Q: The target is an RNA-binding protein from Eubacteriales, and the binder is a nanobody.

Target sequence: MSFQRGCVVRSTAGRDKGRLLAVTAVTSNGVEVCDGKERKLLRPKIKNPKHLEPTSLRVTQEELAFDSRLRRALRRLEDETASL

Starting nanobody: QVQLVESGGGLVQAGGSLRLSCAASGSLSGFEELGWYRQAPGKERELVAAIIRFGLELYADSVKGRFTISRDNAKNTVYLQMNSLKPEDTAVYYCNFAESWDSPGSFYTYKYWGKGTPVTVSS

Predicted structure:
């Protein structure tokens, strides 16, 4: 299992615990994540991969290009996973 | 190492048009994304338009139908044709080219920015 750009993950620690986030990059220092709201695409947060739970969910290239589209995509996915 | 120089900005009345140019010091073929961003006073920088893989063009909702991004590989230049300009399009416009590195366990993107070209749209 590896993190890739476009993957959706759930934070398991910190201020954003429980939130879905989109992966924008994977570096030696950690996984860069955004939500289009608190963590905008031009200012991603670097998180420890041990604090991220992978999902099978993905966002599109278009959704990764615009903060508003990313925010809407992640909200939709949150609603879908909340029914489980 | 790539230098980007924007030009074509200026003052224009609402309803007018401008064509921005972004000249690169090297070939465009090494980049996965060629794009235009803008930053209005007091606002965060936002993507306006981009050409990504397979030539797909992406546009912000606020500019769809009015702006067109294009490229000329022979001149190493990317353009933004801006029609039907509105006062809310007033901003400094920056071109941004991105390349990606993949290696085992890592994926990251390098972004190159121009210095910006100001656009003012008066009512």
């Amino acid at each position: 299992m590896s993190f890739q750009r476009g993957c959706v993950v759930r934070s398991t620690a910190g201020r954003d615990k429980g939130r879905l986030l989109a992966v924008t990059a994977v570096t030696s220092n950690g996984v860069e994540v955004c939500d289009g709201k608190e963590r905008k695409l031009l200012r991603p947060k670097i998180k420890n991969p041990k604090h991220l739970e992978p999902t099978s969910l993905r966002v599109t290239q278009e959704e990764l290009a615009f903060d508003s589209r990313l925010r809407r995509a992640l909200r939709r996915l949150e609603d879908e996973t909340a029914s489980l | 190492q790539v230098q980007l120089v924007e030009s074509g900005g200026g003052l224009v009345q609402a309803g007018g048009s401008l064509r921005l140019s972004c000249a690169a010091s090297g070939s465009l073929s090494g980049f996965e994304e060629l794009g235009w961003y803008r930053q209005a006073p007091g606002k965060e920088r936002e993507l306006v338009a981009a050409i990504i893989r397979f030539g797909l063009e992406l546009y912000a909702d606020s500019v769809k139908g009015r702006f067109t991004i294009s490229r000329d590989n022979a001149k190493n230049t990317v353009y933004l044709q801006m029609n039907s300009l509105k006062p809310e399009d007033t901003a400094v416009y920056y071109c941004n080219f991105a390349e990606s590195w993949d290696s085992p366990g890592s994926f990251y993107t390098y972004k190159y920015w121009g210095k910006g070209t100001p656009v003012t749209v008066s009512s």

How does this design sit on the target?

A: Largely on its framework. With residues numbered sequentially along each chain, nanobody Tyr37, Arg45 and Trp113 gather around target Leu42, while Leu47 lies against target Ala65 and Phe66. In CDR2, Ile52 meets target Gln61, and Leu58 meets Glu62 and Phe66. CDR3 reaches target Arg5, Val26 and Thr27. All structures and binding outcomes here are computational estimates, and none has been measured.

Q: Call the best design so far the reference, with each variant built from it. What does Leu28→Ile + Glu32→Asp do in the nanobody's CDR1?

A: It is predicted to be advantageous and becomes the reference. Position 28 makes no steady contact either way, and the shorter Asp32 only grazes target Gln61. The pose shifts, bringing nanobody Trp101 onto target Arg5, while Phe107 loses its backbone hydrogen bond with target Val26 and some framework packing goes. The benefit may therefore be indirect.

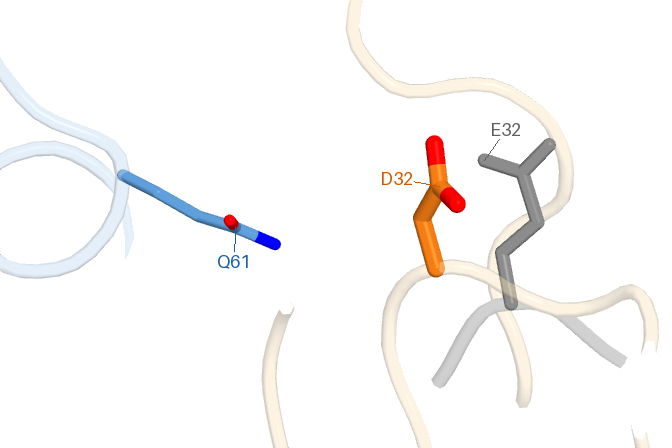
Nanobody Glu32→Asp is shown with the old side chain gray, the new one orange and target Gln61 blue. Here and below, any dashes link polar atoms that lie close in one sampled model; the discussion ignores those that don't recur across predictions.

Q: What about Ile52→Leu + Trp101→Val?

A: The pair is predicted to be severely damaging, with no reliable binding pose. In the reference, Ile52 rests on target Gln61, and CDR3's Trp101 spreads across target Arg5, Thr60, Gln61 and Leu64. A small valine probably cannot cover the same surface as that broad ring.

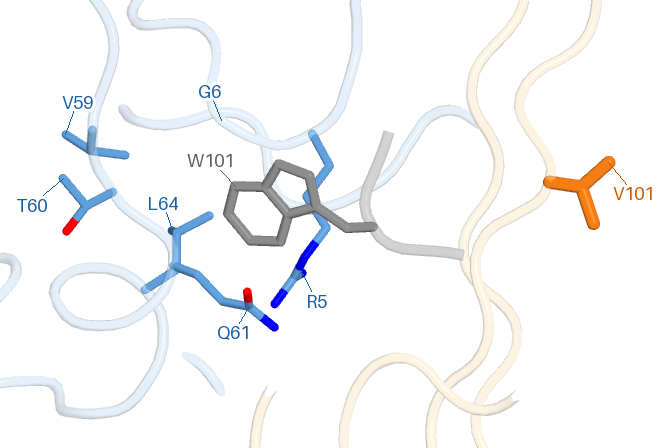
Trp101→Val is overlaid on the reference pose near target Arg5, Thr60, Gln61 and Leu64.

Q: How does Glu33→Gln + Asp102→Glu fare?

A: It underperforms badly in silico, and its placement is uncertain. Glu33 in CDR1 forms a salt bridge with target Arg5, which neutral glutamine cannot preserve. That seems a likelier cause than lengthening Asp102, which only brushes target Gln4.

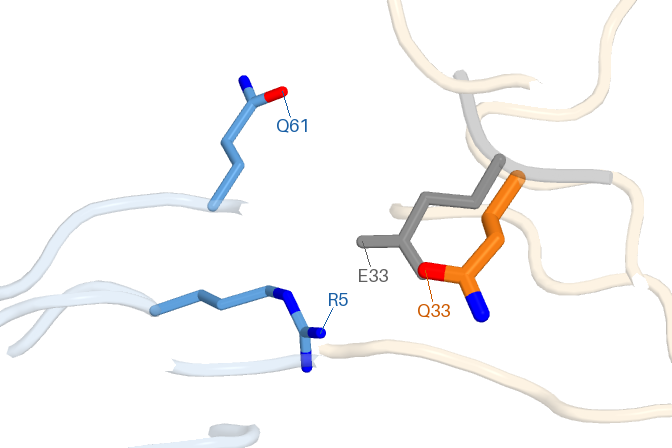
Glu33→Gln appears beside target Arg5 and Gln61.

Q: And Arg53→Thr + Leu58→Tyr, both in CDR2?

A: The predicted effect is strongly negative, and no dependable complex emerges. Arg53 has only a glancing contact with target Gln61, whereas Leu58 fits against target Glu62 and Phe66. A bulky tyrosine could crowd that spot, though losing the arginine may also matter.

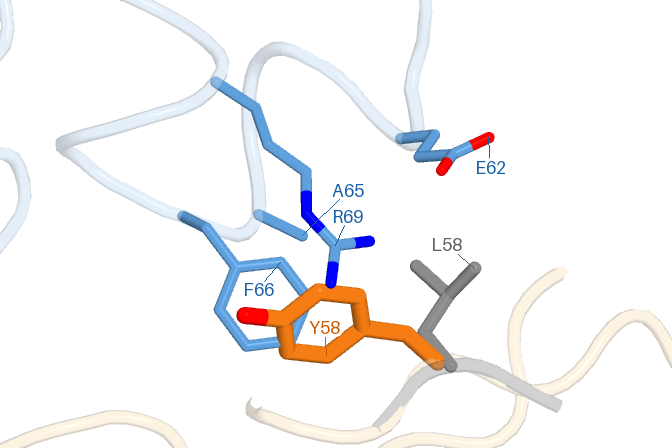
Leu58→Tyr is placed on the reference pose by target Glu62, Ala65, Phe66 and Arg69.

Q: What happens with Ile52→Gln + Tyr59→Phe + Tyr110→Asn?

A: This variant is predicted to bind far more weakly, without a clear pose. Tyr59 bonds to target Arg69 through its backbone, which phenylalanine retains. However, glutamine makes the packing position at 52 polar, and asparagine probably lacks the reach of Tyr110, which lies on target Leu42 and hydrogen-bonds to the Leu41 backbone.

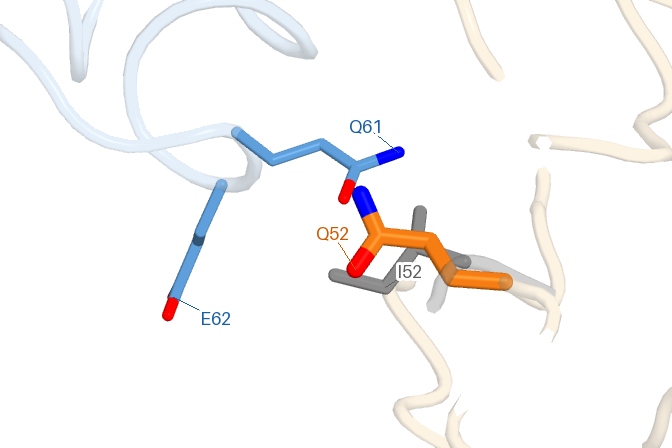
Ile52→Gln is superimposed on the reference pose beside target Gln61 and Glu62.

Q: What comes of Asp32→Leu + Tyr59→Arg + Tyr110→Ser?

A: It is predicted to be highly damaging and cannot be placed with confidence. Serine removes the ring that Tyr110 sets against target Leu42, and Arg59 may bring positive charge near target Arg69. Asp32 hardly touches the target, but its role cannot be separated out.

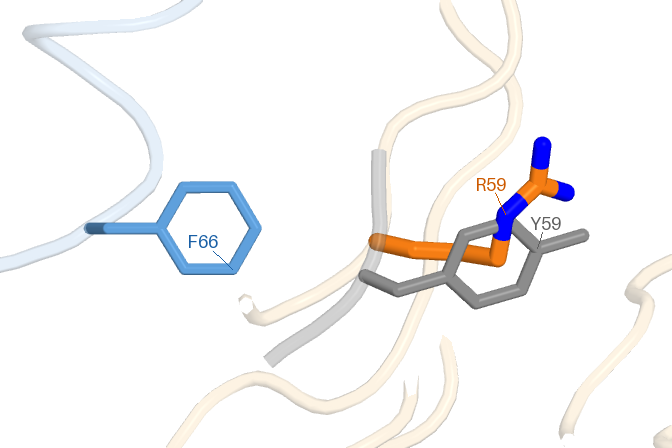
Tyr59→Arg is shown with target Phe66.

Q: How about Tyr59→Lys + Ser106→Ala?

A: It greatly underperforms the reference in silico, leaving the pose unresolved. The old contacts explain little, since Tyr59 uses its backbone and Ser106 merely skims target Val26. Repulsion between the new lysine and target Arg69 is one possibility.

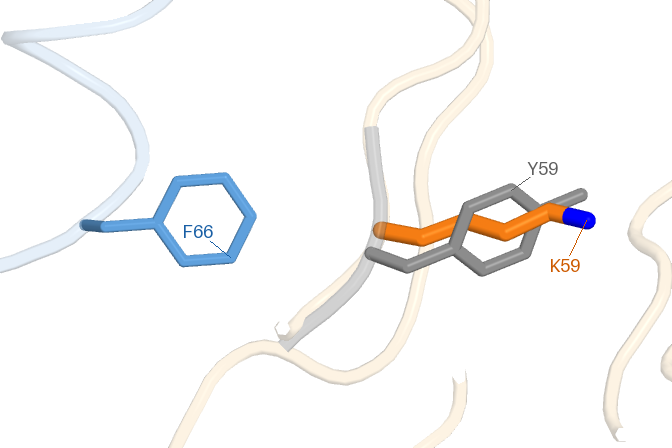
Tyr59→Lys is drawn alongside target Phe66.

Q: What is the prediction for Ile52→Ser + Arg53→Tyr + Gly105→Tyr?

A: A large negative effect, with no trustworthy pose. Serine offers less surface than Ile52 for packing against target Gln61. The tyrosines add bulk where Arg53 and Gly105 only graze target Gln61 and Val26, and replacing glycine may also restrict how CDR3 bends.

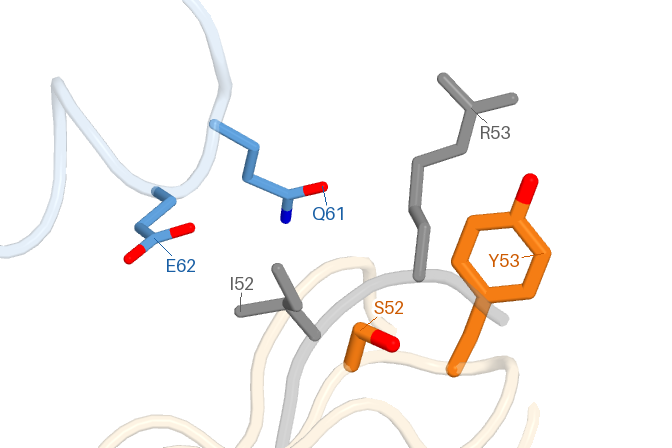
Ile52→Ser + Arg53→Tyr is overlaid on the reference pose near target Gln61 and Glu62.

Q: And Ile52→Leu + Trp101→Ser + Ser106→Glu?

A: Much weaker binding is predicted, and the arrangement is uncertain. Leucine keeps position 52 hydrophobic, but serine is unlikely to replace Trp101's broad contact around target Arg5 and Gln61. Glutamate also adds a charge near the nonpolar target Val26.

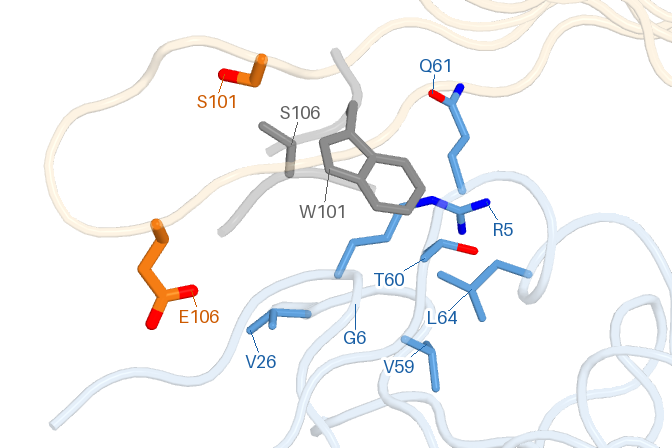
Trp101→Ser + Ser106→Glu is set on the reference pose with target Arg5, Val26, Gln61 and Leu64.

Q: What if the combination is Glu33→Gln + Trp101→Ser + Ser106→Glu?

A: That too is predicted to be severely damaging, with no convincing pose. Target Arg5 loses both its salt-bridge partner, Glu33, and the Trp101 ring beside it, which plausibly undermines this part of the interface.

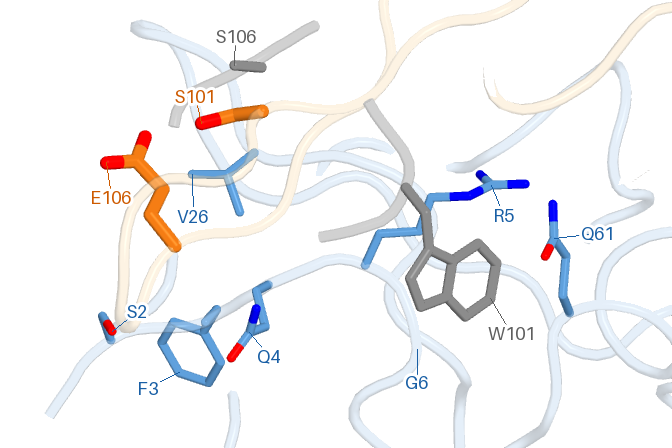
Trp101→Ser + Ser106→Glu is mapped onto the reference pose near target Phe3, Arg5, Val26 and Gln61.

Q: How does Arg53→Leu + Leu58→Val compare?

A: It underperforms by a wide margin in silico and lacks a reliable pose. Valine shortens the side chain facing target Glu62 and Phe66, while leucine removes a charged, hydrogen-bonding group near target Gln61. This pair alone cannot show which change matters.

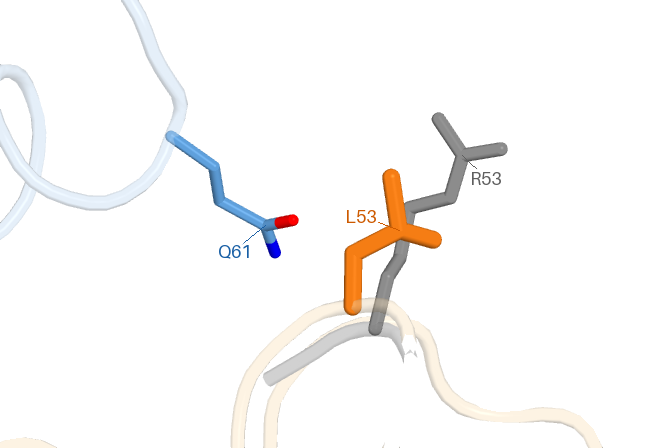
Arg53→Leu is superimposed on the reference pose next to target Gln61.

Q: What does Leu58→Arg + Trp101→Met do?

A: Its predicted effect is sharply negative, and no clear complex forms in the prediction. Arginine could in principle pair with target Glu62, but it sacrifices a compact hydrophobic contact with Phe66. Flexible methionine may also be a poor stand-in for Trp101's flat ring.

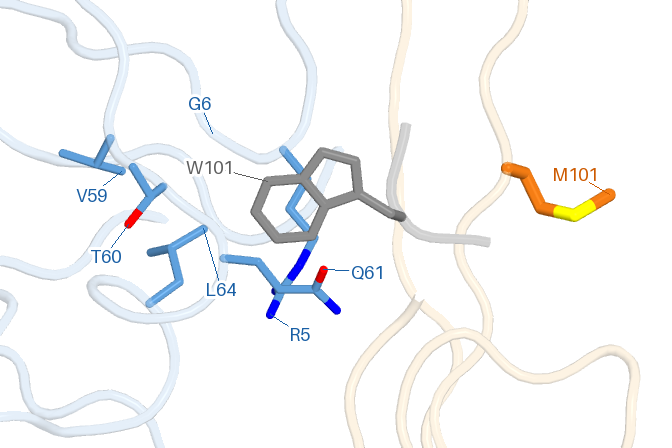
Trp101→Met is placed on the reference pose among target Arg5, Thr60, Gln61 and Leu64.

Q: What about Asp32→Leu + Tyr59→Phe + Phe107→His?

A: The variant is predicted to bind much more weakly, with its position unresolved. Phe107 in CDR3 leans on target Thr27, where the smaller, more polar histidine may pack less well. The other substitutions remove a charge and a hydroxyl whose importance the contacts do not reveal.

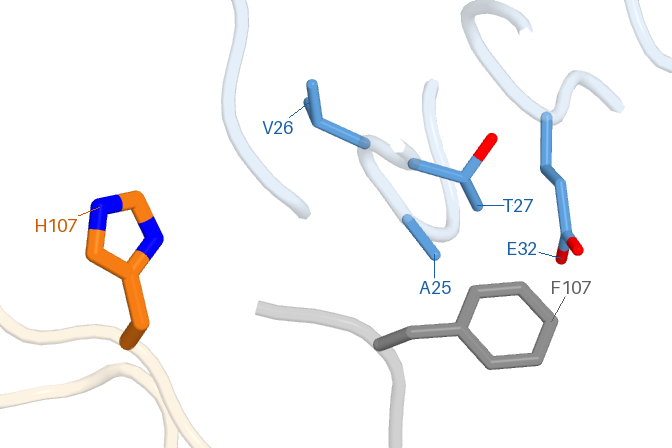
Phe107→His is overlaid on the reference pose by target Ala25, Val26, Thr27 and Glu32.

Q: And Arg53→Asn + Trp101→Val?

A: It is predicted to be very damaging, giving no dependable pose. Both side chains near target Gln61 shrink. Every variant replacing Trp101 fares poorly, suggesting that its ring matters in this reference, although it never changes alone.

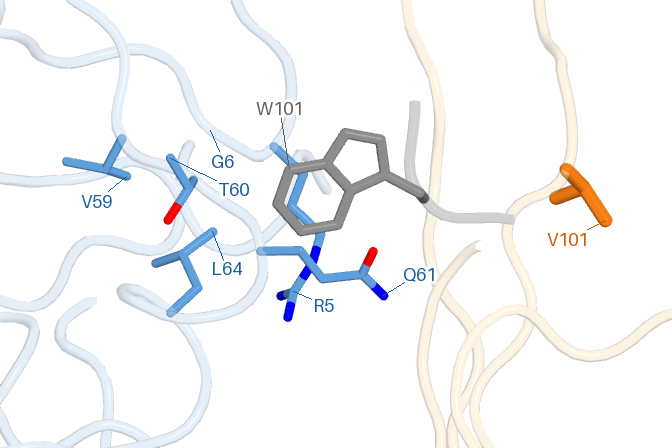
Trp101→Val is set on the reference pose beside target Arg5, Thr60, Gln61 and Leu64.

Q: What happens with Ile52→Leu + Leu58→Val + Ala98→Ile?

A: It is predicted to bind far more tightly and becomes the reference. Leu52 keeps the contact with target Gln61, and Val58 those with Glu62 and Phe66. In CDR3, Ile98 reaches target Arg5, where alanine makes no steady contact; arginine's long hydrocarbon stem can suit such a partner.

The pose also shifts. The Arg53 backbone now hydrogen-bonds to target Gln61, Leu56 meets target Glu62, and Ala60 meets target Phe66. Meanwhile Trp101 leaves target Arg5, and Asp61 loses its salt bridge with target Arg69. Because Leu52 and Val58 each appear in poorly performing variants, Ile98 is a tempting explanation, but nothing isolates it.

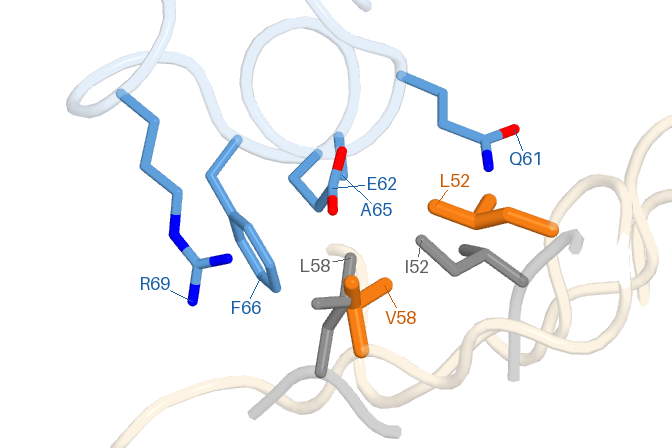
Ile52→Leu + Leu58→Val is shown with target Gln61, Glu62, Ala65, Phe66 and Arg69.

Q: How does Arg53→Trp + Ile98→Thr + Tyr108→His fare?

A: It heavily underperforms the new reference in silico, with no credible pose. Tryptophan may crowd target Gln61, against which Arg53 now rests. Threonine offers target Arg5 less hydrophobic surface, and histidine may not match Tyr108's coverage of target Val26, Thr27 and Ser28.

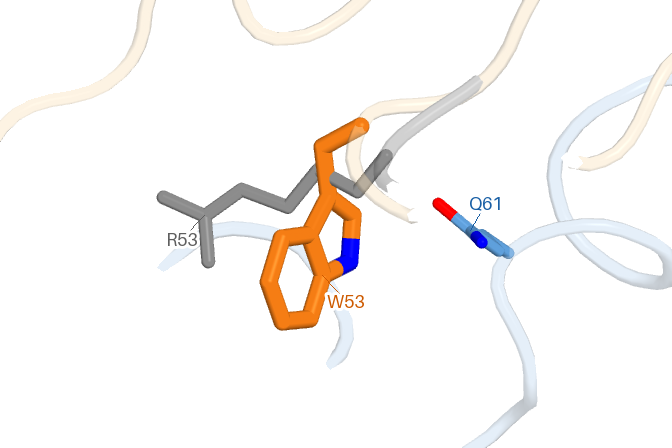
Arg53→Trp is mapped onto the reference pose beside target Gln61.

Q: What about Gly30→Asn + Phe54→Asp?

A: The predicted effect is positive, and both substitutions carry forward. Neither position, in CDR1 and CDR2 respectively, holds a steady target contact before or after. Elsewhere, nanobody Asp32 settles against target Arg5, and Ala60 leaves target Phe66. The contacts offer no direct explanation for the gain.

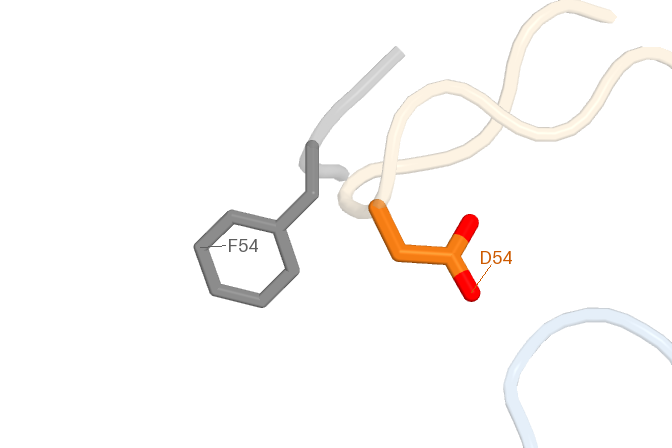
Phe54→Asp is shown with no target residue close enough to draw.

Q: And Glu33→Met + Pro104→Gly + Ser106→Gln?

A: This variant outperforms the reference in silico and replaces it. Ser106 has no steady contact by this stage, whereas the longer glutamine hydrogen-bonds to the backbone of target Phe3 and lies against Val26. Gly104 stays off the target but may let the loop adjust. Glu33 has already lost its salt bridge, so methionine, which just brushes target Arg5, probably costs little. Tyr108 gives up target Ser28, and nanobody Lys111 no longer sits near the like charge of target Arg5.

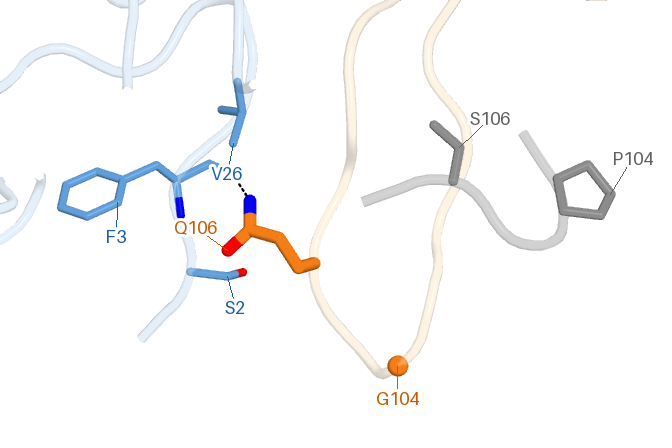
Pro104→Gly + Ser106→Gln is shown near target Ser2, Phe3 and Val26, with the old binder laid onto the new pose.

Q: What does Ile98→Trp + Thr109→Trp do?

A: It is predicted to be strongly damaging, so the reference stands. Despite its size, Trp98 only grazes target Arg5. Trp109 contacts Arg5 and keeps target Ala25, but loses the hydrogen bonds that Thr109 makes with the target's Val26 backbone. Leu52 and Leu56 also come away from target Glu62. The rings probably disturb a close fit, and renewed bonds to target Arg69 do not compensate.

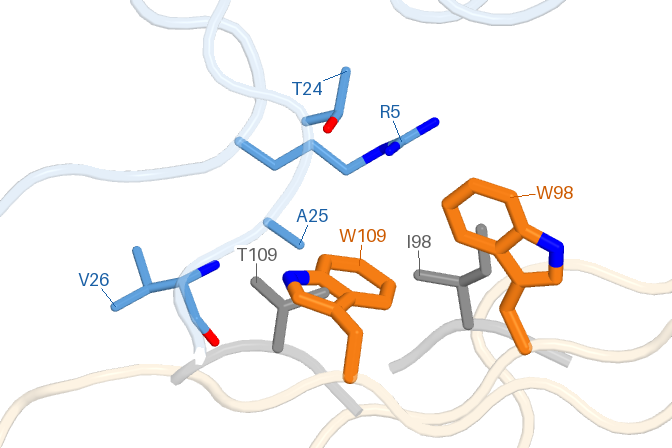
Ile98→Trp + Thr109→Trp appears with target Arg5, Thr24, Ala25 and Val26.

Q: Which design is best overall?

A: The one carrying Leu28→Ile + Gly30→Asn + Glu32→Asp + Glu33→Met + Ile52→Leu + Phe54→Asp + Leu58→Val + Ala98→Ile + Pro104→Gly + Ser106→Gln. It is predicted to bind far more tightly than the starting design, with a confidently modelled interface.

Its sequence is: QVQLVESGGGLVQAGGSLRLSCAASGSISNFDMLGWYRQAPGKERELVAAILRDGLEVYADSVKGRFTISRDNAKNTVYLQMNSLKPEDTAVYYCNFIESWDSGGQFYTYKYWGKGTPVTVSS

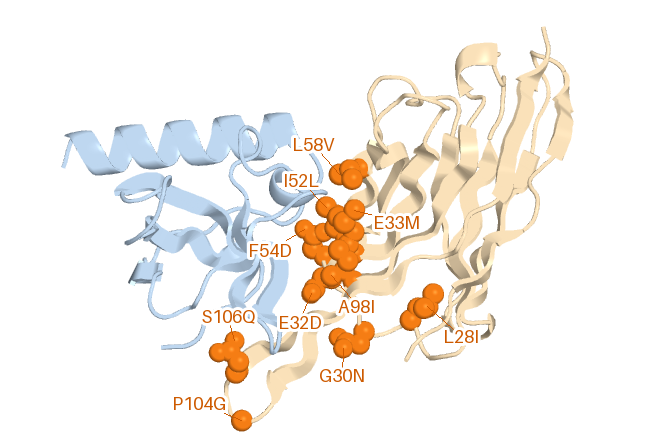
The whole final complex shows the target in pale blue and the nanobody in pale orange, with side chains that differ from the start as orange spheres.

Q: So what does this target want from a binder?

A: The predictions favor framework packing around target Leu42, supplied by Tyr37, Arg45 and Trp113. They also favor medium-sized aliphatic side chains at nanobody positions 47, 52, 56 and 58, covering target Gln61, Glu62, Ala65 and Phe66. Target Arg5 is best served by a branched hydrophobic residue at 98, with Asp32 nearby.

Along the target strand from Ala25 to Thr27, the favored CDR3 offers an aromatic Tyr108 and a small, hydrogen-bonding Thr109, while Gln106 reaches the target's Phe3 backbone. Nanobody Glu44 and Lys111 add salt bridges to target Arg43 and Glu32, respectively.

The predictions argue against bulky rings at 98 and 109, large or charged residues at 58, polar ones at 52, and shrinking Trp101 or Tyr110. Variants replacing Arg53 or Tyr59 also consistently underperform. Since every variant combines substitutions, these preferences are inferences, and they may shift with the pose.